Side-chain replacements in a nanobody designed against RsmD

The target is the 16S rRNA methyltransferase RsmD from the Terrabacteria group: MRIIAGKYRSRKLSTLEGLSTRPTLDQVKEAIFNSLGGYLVDMNILDVFGGSGALSLEAISRGARHSTILDSNFAAIEIIKKNASSLGVEEQLTIIHGTYNSILKKLIKEKYDIVFLDPPFRMKVIDELCIFLMENDMIAIGGYIVCEYPKEDIVQKDYDGYRIKLCRRYASSEILILEREN

The starting binder is a nanobody of 123 residues: QVQLVESGGGLVQAGGSLRLSCAASGSTSGFSSMGWYRQAPGKERELVAAIRSDGSTIYADSVKGRFTISRDNAKNTVYLQMNSLKPEDTAVYYCNFGRRVRDGGRSSLQRYWGKGTPVTVSS

A model of the two together, with the target as the first chain:
């Protein structure tokens, strides 16, 4: 797994065993960031299911100011820390070990320019999380919610105050990007 | 309220140059970033270049070495010098200013967009 663009382009990231994926994942990551305009200048990011930190670190490489990264898996947290140290970007990350639902309740007073929702495919939480973020006003105007989920899942897409920026199917997943208009 | 006004677009032959400018009016203090995006018909809006208040810059790979961004903080104005223009640079160019604001202890990025200035590069 590697950083595609920005300050850390071509830098390799450590991954958890079984989380490393094929070129299709790189295609999906590239499509997400291209849809967001390629660069995320000064944005604050929330990455709810951090994994190896790939999405957050790509965002930092593309000019994001800061990312808050959550994961319940301690091994994932250690990989995120390793990757952040390798790139020298520890001061741009807040890395939190814990479950998304307990930690998100503590973050209600925060507002983000982008939220990544890339849960393990068996977790059917996209609708719940979109509603939680919107009801708690956690998305800045002009900000985005980026969702990846199995292509077979039926996911709510029509929300007041949001438009569909991207909805695209790939081999195993669908990507939904919602943009806050007001 | 912040209003952004672009100027300097137009028609130019390949290999030519243009200089875009964008000035902010209204509540103009505290911009942390100024920059340029572009959108060709049927394509996503993409970053061209950005410059932060500390002077650091970001350029899209497609324009590195050809375009130069600069800012004048006293005038709240950003400039884009576009050299060695190619037909693929044809797009509407939008300026974008960013400002971080605090609202009830929460920091968010307010982004302001111009209406766009068209640039056409003919072969």
């Amino acid at each position: 797994m590697r950083i595609i663009a920005g300050k850390y382009r071509s830098r390799k990231l450590s991954t958890l065993e079984g989380l490393s994926t094929r070129p299709t994942l790189d295609q999906v990551k590239e499509a997400i960031f291209n849809s967001l305009g390629g660069y995320l200048v000064d944005m604050n990011i929330l990455d709810v299911f951090g994994g190896s930190g790939a999405l957050s670190l790509e965002a930092i490489s593309r000019g994001a100011r800061h990312s808050t990264i959550l994961d319940s898996n301690f091994a994932a947290i250690e990989i995120i820390k390793k990757n952040a140290s390798s790139l020298g970007v520890e001061e741009q990350l807040t890395i939190i070990h814990g479950t998304y639902n307990s930690i998100l309740k503590k973050l209600i007073k925060e507002k983000y320019d982008i939220v990544f929702l890339d849960p393990p495919f068996r977790m059917k939480v996209i609708d719940e999380l979109c509603i939680f973020l919107m009801e708690n006003d956690m998305i800045a105007i002009g900000g985005y919610i980026v969702c990846e989920y199995p292509k077979e899942d039926i996911v709510q897409k029509d929300y007041d105050g949001y438009r569909i920026k991207l909805c695209r199917r790939y081999a195993s997943s669908e990507i939904l990007i919602l943009e806050r208009e007001n | 309220q912040v209003q952004l006004v672009e100027s300097g677009g137009g028609l130019v032959q390949a290999g030519g140059s243009l200089r875009l400018s964008c000035a902010a009016s209204g509540s103009t203090s505290g911009f942390s970033s100024m920059g340029w995006y572009r959108q060709a018909p049927g394509k996503e809006r993409e970053l061209v270049a950005a410059i932060r208040s500390d002077g650091s810059t970001i350029y899209a790979d497609s324009v590195k070495g050809r375009f130069t961004i600069s800012r004048d903080n006293a005038k709240n104005t950003v400039y884009l010098q576009m050299n060695s223009l190619k037909p693929e640079d044809t797009a509407v160019y939008y300026c974008n200013f960013g400002r971080r604001v605090r609202d009830g202890g929460r920091s968010s990025l307010q982004r302001y967009w111009g209406k766009g200035t068209p640039v056409t590069v003919s072969s």

The starting binder sits across target loops carrying hydrophobic Tyr39, Val41 and Met43, acidic Asp42, Asp113 and Asp137, and basic Arg65 and Lys111. Its CDR2 and nearby framework cover the area around target Val41, while CDR3 reaches toward target Asp137. Numbering runs sequentially along each chain and follows no antibody scheme.

Nothing here is measured: both structures and outcomes come from computation. Each variant is built on, and compared with, the best design so far, called the parent sequence.

The first variant combines p.Tyr59Arg in CDR2 with p.Leu109Phe in CDR3. Binder Tyr59 only grazes target Tyr39, while Leu109 rests against target Met43 and hydrogen-bonds through its backbone to target Asp113. Predicted affinity falls sharply. No reliable pose emerges, so neither the new charge nor the larger ring can be singled out.

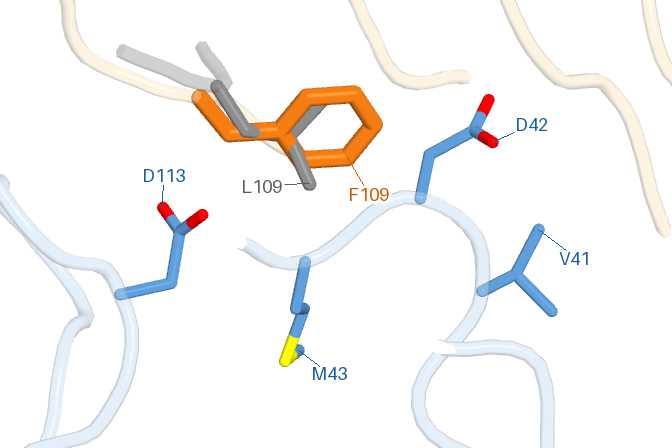
The p.Leu109Phe replacement beside target Val41, Asp42, Met43 and Asp113, with the old side chain gray, the new one orange and target residues blue. The close-ups each come from a single predicted structure, whose polar contacts are dashed; the discussion ignores those that don't recur across predictions.

Next is p.Arg100His in CDR3. The arginine forms a salt bridge with target Asp113, hydrogen-bonds to the backbone of target Asp42 and lies against target Arg65 despite their like charges. This variant is a poorer predicted binder. Histidine keeps the backbone bond and adds a hydrogen bond to Arg65, but, being shorter and mostly neutral, it loses the salt bridge, which may account for the difference.

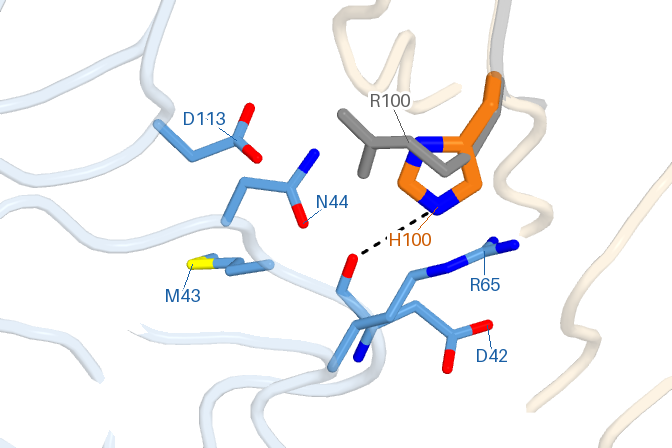
Binder p.Arg100His with target Asp42, Arg65 and Asp113.

Another variant pairs p.Arg100Lys at that position with p.Ile58Leu in CDR2, where isoleucine contacts target Tyr39 and Val41. The pair is predicted to be highly damaging. The complex cannot be modelled with confidence. Lysine preserves charge and leucine preserves hydrophobicity, so shape or hydrogen-bond geometry may matter at one or both positions.

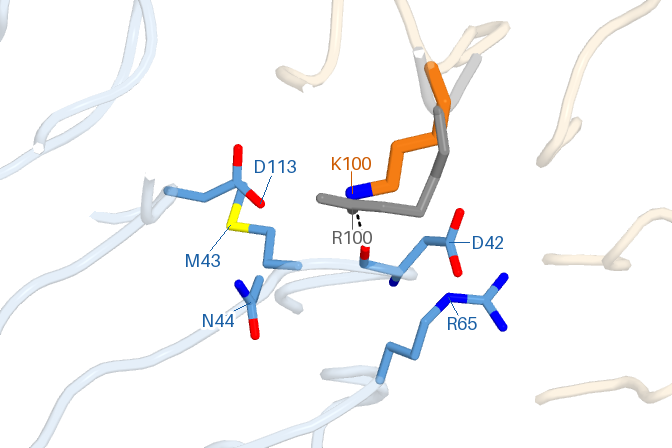
Binder p.Arg100Lys with target Asp42, Arg65 and Asp113.

Now p.Arg100Gln comes with p.Arg52Lys. Binder Arg52, in CDR2, makes a salt bridge to target Asp42 and a hydrogen bond to the backbone of target Gly63. Together the replacements are predicted to be tolerated, with little change, and the parent sequence stays. Lys52 simply leans on Gly63, and Gln100 hydrogen-bonds to target Arg65. The arginines' salt bridges are gone, but binder Ser53 takes up hydrogen bonding to Asp42, which may compensate.

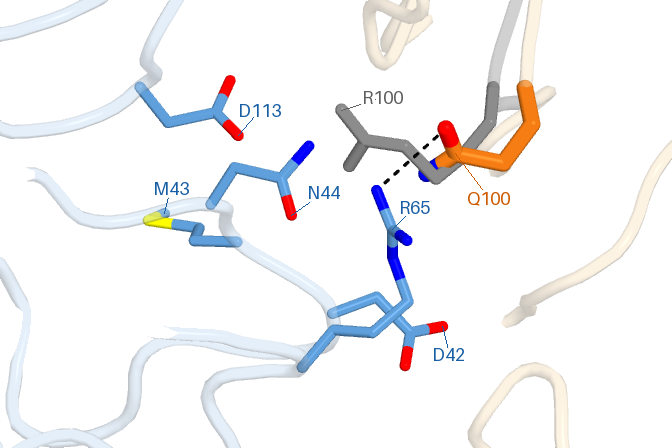
Binder p.Arg100Gln with target Asp42, Arg65 and Asp113.

The replacement p.Arg102Leu alters a CDR3 residue with no lasting contact to the target. The modelled interaction gets stronger, and this becomes the parent sequence. Leucine makes no lasting contact either, but binder Arg106 gains a hydrogen bond to the backbone of target Ile108. The benefit is probably indirect, perhaps because removing a charge from an arginine-rich loop lets it settle differently.

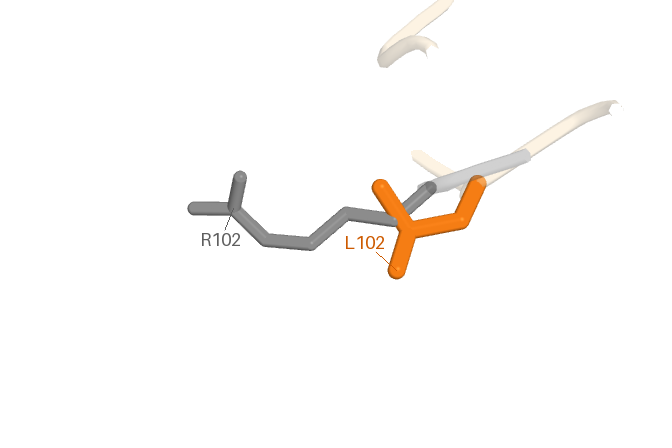
Binder p.Arg102Leu, with no target residue near enough to draw.

With Leu102 in place, p.Arg99Gln changes another CDR3 arginine that has no consistent partner on the target. Predicted affinity falls. Glutamine also stays clear of the target, yet framework Glu44 loses its salt bridge to target Lys165, and framework Leu47 loses contact with target Gly37 and Val41. Arg99 may help position the loop, though the contacts do not show how.

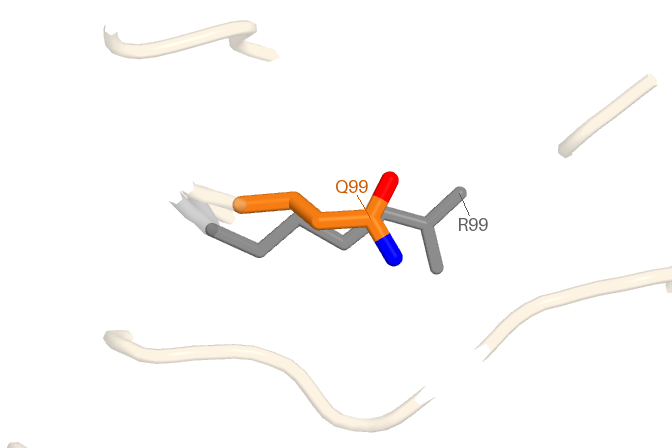
Binder p.Arg99Gln, with no target residue in drawing range.

In CDR2, p.Ala50Leu enlarges a small side chain that sits against target Val41. The result is a much poorer predicted binder. Leucine still meets Val41, but the framework rearranges its contacts: binder Glu44 and Leu47 lose partners, while binder Tyr37 and Trp113 find target Gly38 and Tyr39. The likely reading is that extra bulk here forces the binder to shift.

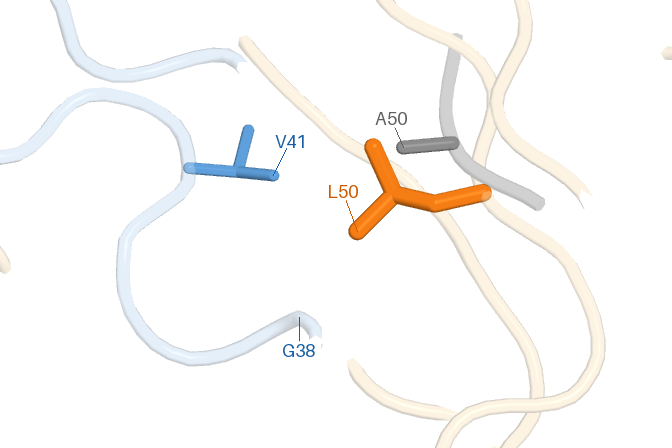
Binder p.Ala50Leu with target Gly38 and Val41.

The next replacement is p.Arg106Leu. In the parent sequence this CDR3 arginine lies along target Lys109, Glu110 and Lys111, forms a salt bridge with target Asp137, and hydrogen-bonds to the backbone of target Ile108, Glu110, Asn136 and Asp137. The change is predicted to weaken binding. Leucine just brushes Glu110, and binder Leu109 loses its backbone bond to target Asp113. A hydrocarbon side chain cannot supply the charge or hydrogen-bond donors that this patch appears to favor.

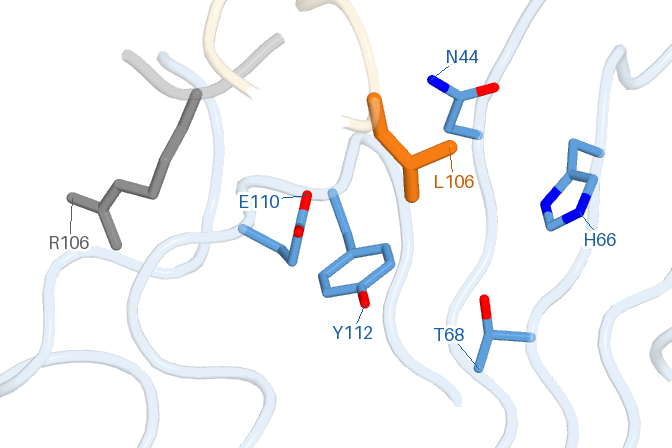
Binder p.Arg106Leu, with the old binder laid onto the new pose, beside target Asn44, His66, Thr68, Glu110 and Tyr112.

In CDR1, p.Ser33Arg replaces a serine at the very edge of contact with target Val41 and Asp42. The modelled interaction gets far weaker. No trustworthy pose is found. A nearby aspartate might seem a good partner for arginine, but there may be too little room for so long a side chain.

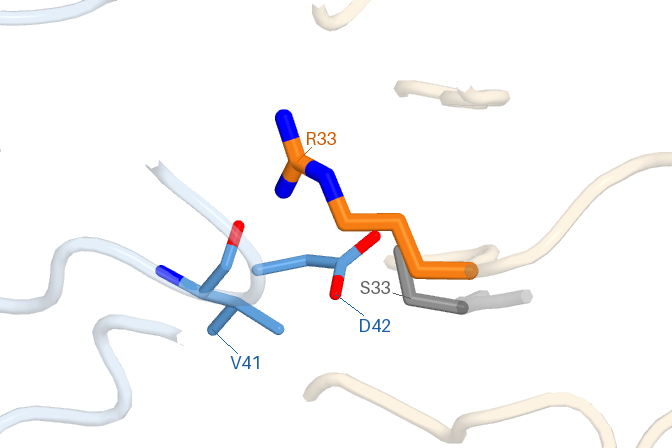
Binder p.Ser33Arg with target Val41 and Asp42.

The following variant joins p.Tyr59Trp to p.Arg100Gln, changing the residue that skims target Tyr39 and the one that engages target Asp42, Arg65 and Asp113. Predicted affinity falls steeply. Tryptophan makes no more of Tyr39, glutamine hardly reaches Asp42 or Arg65, and binder Ser32 loses its hydrogen bond to Asp42. Gln100 was tolerated in different company, which casts suspicion on Trp59, but neither is tested alone.

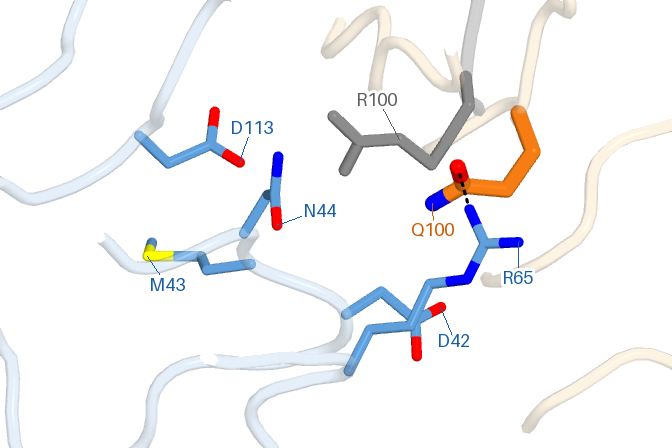
Binder p.Arg100Gln beside target Asp42, Asn44, Arg65 and Asp113.

Back in CDR3, p.Ser108Asn changes a serine that nestles against target Lys111. This is predicted to weaken binding greatly. Asparagine makes only glancing contact with target Lys111, Ala140 and Ile141, and neighboring binder Leu109 loses its backbone bond to target Asp113. The longer, polar amide may fit poorly against the lysine and displace this stretch of loop.

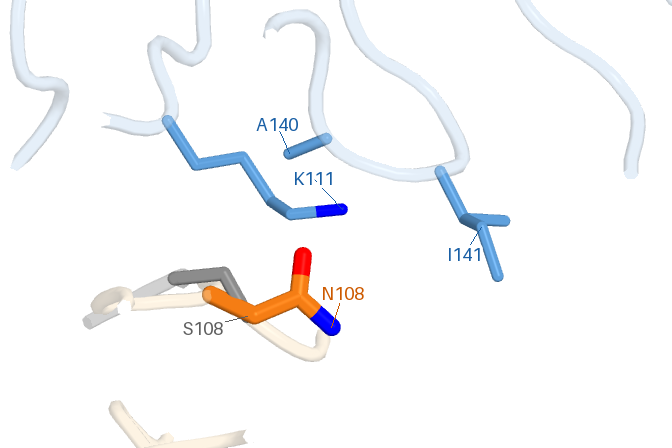
Binder p.Ser108Asn with target Lys111, Ala140 and Ile141.

One position earlier, p.Ser107Ile replaces a serine that scarcely meets target Lys111. The variant is a far poorer predicted binder. Isoleucine adds no real contact, while binder Arg100 and Leu109 lose their polar bonds to target Asp113, and binder Arg106 no longer presses against target Asp137. A bulky, branched residue may disturb the loop shape that aligns those side chains.

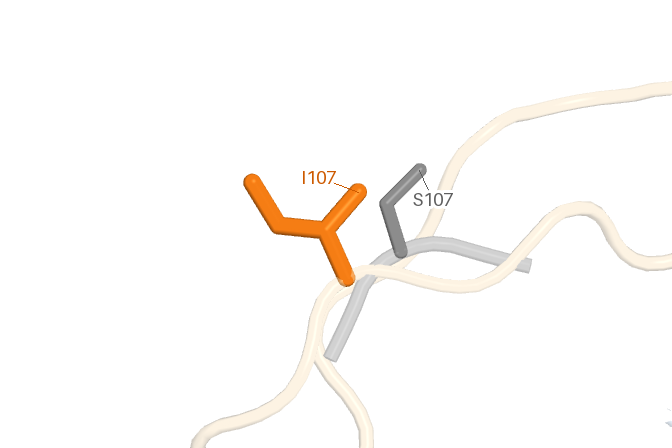
Binder p.Ser107Ile, with no target residue close enough to show.

That same serine changes through p.Ser107Arg, alongside p.Arg52Lys at the residue bonded to target Asp42 and Gly63. The combination is predicted to be severely damaging. Lys52 only grazes target Val41 and Gly63, and Arg107 does no more with target Lys111. Binder Arg100 gains a salt bridge to Asp42, but binder Leu109 again loses its bond to target Asp113. This fits a preference for a small residue at 107, without isolating it.

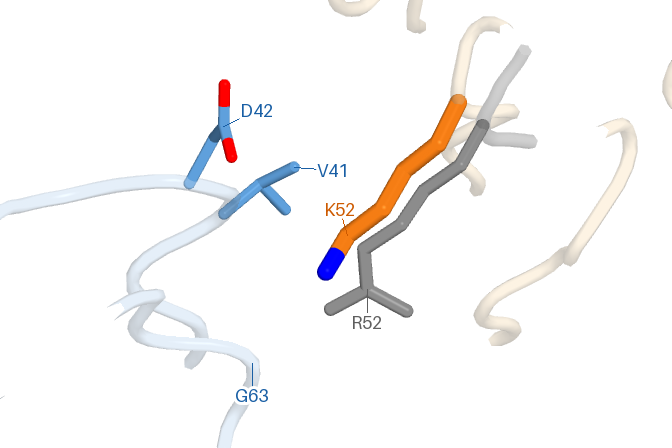
Binder p.Arg52Lys with target Val41, Asp42 and Gly63.

The replacement p.Leu109Ile swaps one isomer for another. In the present parent sequence, the leucine lies against target Asp42 and Met43, with its backbone bonded to target Asp113. Predicted affinity drops by a large margin. Isoleucine retains only the Asp42 contact, and binder Ser32 and Arg106 lose contacts too. Branching close to the backbone may be awkward here.

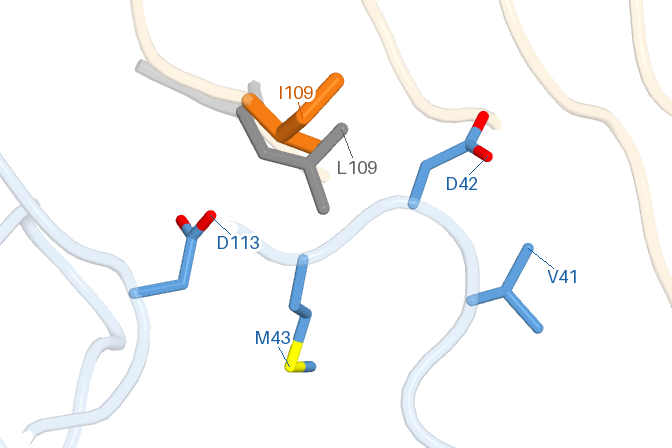
Binder p.Leu109Ile with target Asp42, Met43 and Asp113.

With p.Arg106Tyr, an aromatic ring replaces the arginine that bonds to target Asp137 and the surrounding backbone. The modelled interaction becomes much weaker. Tyrosine still lies along target Lys109, Glu110 and Lys111, but makes none of arginine's polar bonds. Taken with the leucine result, this suggests that covering the patch is not enough.

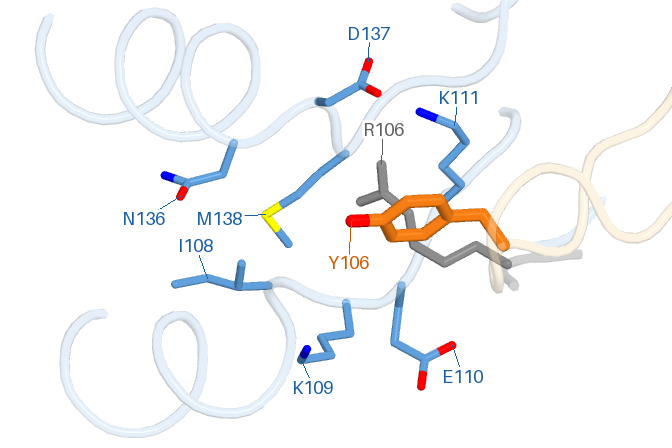
Binder p.Arg106Tyr with target Lys109, Glu110, Lys111, Asn136 and Asp137.

The replacement p.Leu109Gly removes the side chain resting on target Asp42 and Met43. It is predicted to weaken binding, though less than isoleucine. Glycine passes lightly by target Asp113, Ala140 and Ile141, while binder Asp103 gains a salt bridge to target Lys111. Leucine's packing seems useful, but a flexible gap may be easier to accommodate than a mismatched shape.

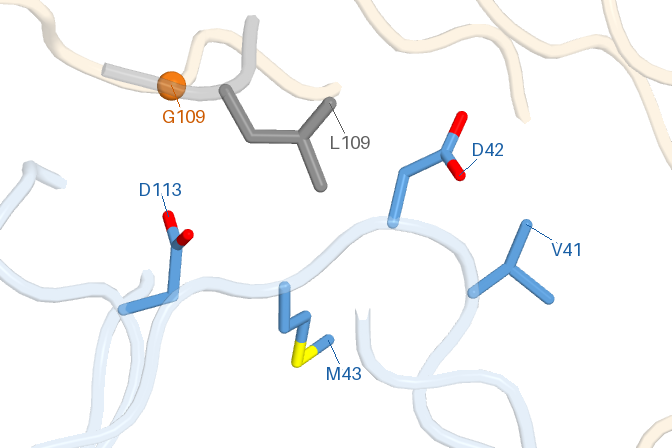
Binder p.Leu109Gly with target Asp42, Met43 and Asp113.

Another pair is p.Arg52Thr and p.Ser108Val, changing the arginine bonded to target Asp42 and Gly63 and the serine against target Lys111. Predicted affinity rises, and both replacements join the parent sequence. Thr52 touches and hydrogen-bonds to target Lys7, which also gains a salt bridge from binder Asp54. Binder Ser33 and Ser53 engage Asp42, while framework Glu44 and Leu47 give up some contacts. Val108 keeps the contact with Lys111. A shorter, uncharged residue at 52 may let Lys7 approach, and valine may suit the hydrocarbon stem of Lys111, but the credit cannot be divided.

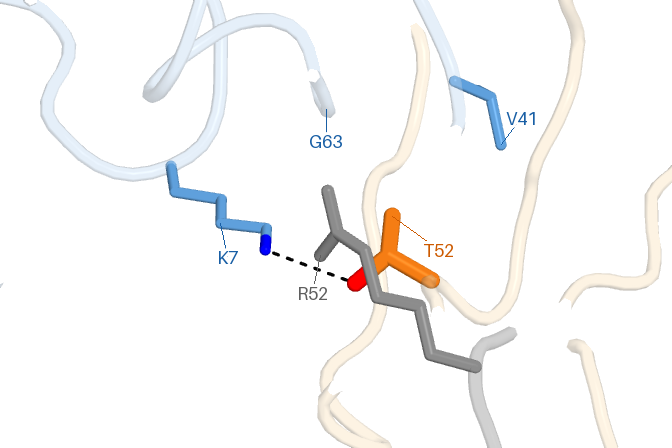
Binder p.Arg52Thr, with the old binder laid onto the new pose, beside target Lys7, Val41 and Gly63.

On this background comes p.Arg111His in CDR3, where the arginine now hydrogen-bonds to the backbone of target Val41. This is a poorer predicted binder. Histidine makes only faint contact with Val41, probably because it is too short to make the same bond.

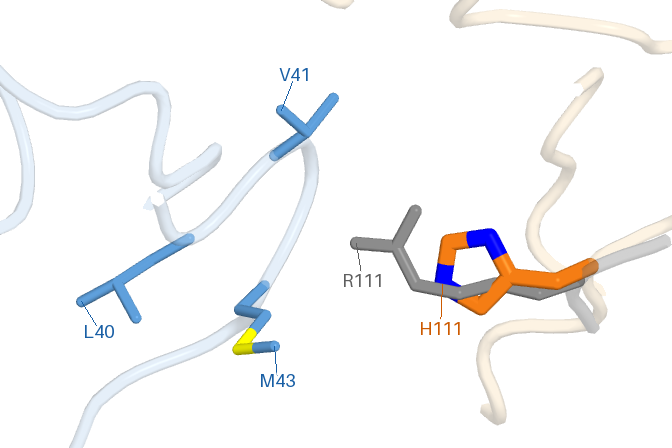
Binder p.Arg111His with target Leu40, Val41 and Met43.

The best design carries p.Arg52Thr, p.Arg102Leu and p.Ser108Val. It is a far better predicted binder than the start, with a confidently modelled interface.

Its sequence is: QVQLVESGGGLVQAGGSLRLSCAASGSTSGFSSMGWYRQAPGKERELVAAITSDGSTIYADSVKGRFTISRDNAKNTVYLQMNSLKPEDTAVYYCNFGRRVLDGGRSVLQRYWGKGTPVTVSS

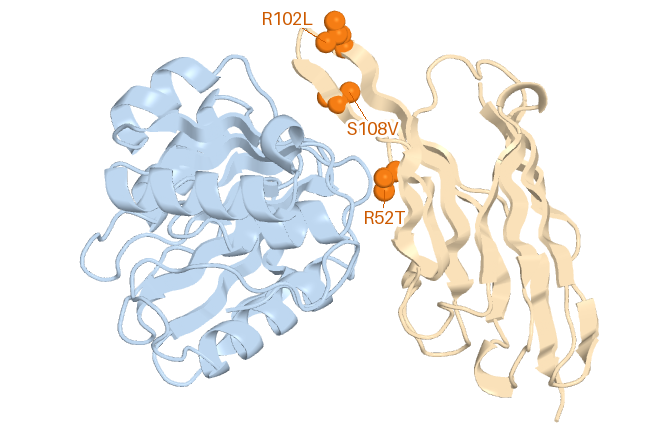
The whole complex, with the target pale blue, the binder pale orange and the side chains that differ from the start as orange spheres.

For this target, the predictions favor small residues around Val41 and Asp42: binder Ala50 against the valine, and Ser32, Ser33 and Ser53 around the aspartate. Binder Leu47 and Ile58 cover target Tyr39, and Asp61 pairs with target Arg9. Target Lys7 is met by short polar or acidic side chains at binder positions 52, 54 and 56.

In CDR3, the predictions favor arginine where reach and hydrogen bonding are needed: at 106 for target Asp137 and the nearby backbone, at 111 for the backbone of target Val41, and, less strictly, at 100 for target Asp42 and Asp113. They also favor leucine at 109 and, in combination with Thr52, valine at 108. Away from direct contact, leucine is preferred at 102 and arginine at 99.

The changes they disfavor are extra bulk at binder positions 33, 50 and 107, asparagine at 108, isoleucine or glycine at 109, and hydrophobic or aromatic substitutes for Arg106. Replacing Tyr59 also calls for caution, although it is only ever changed together with another residue.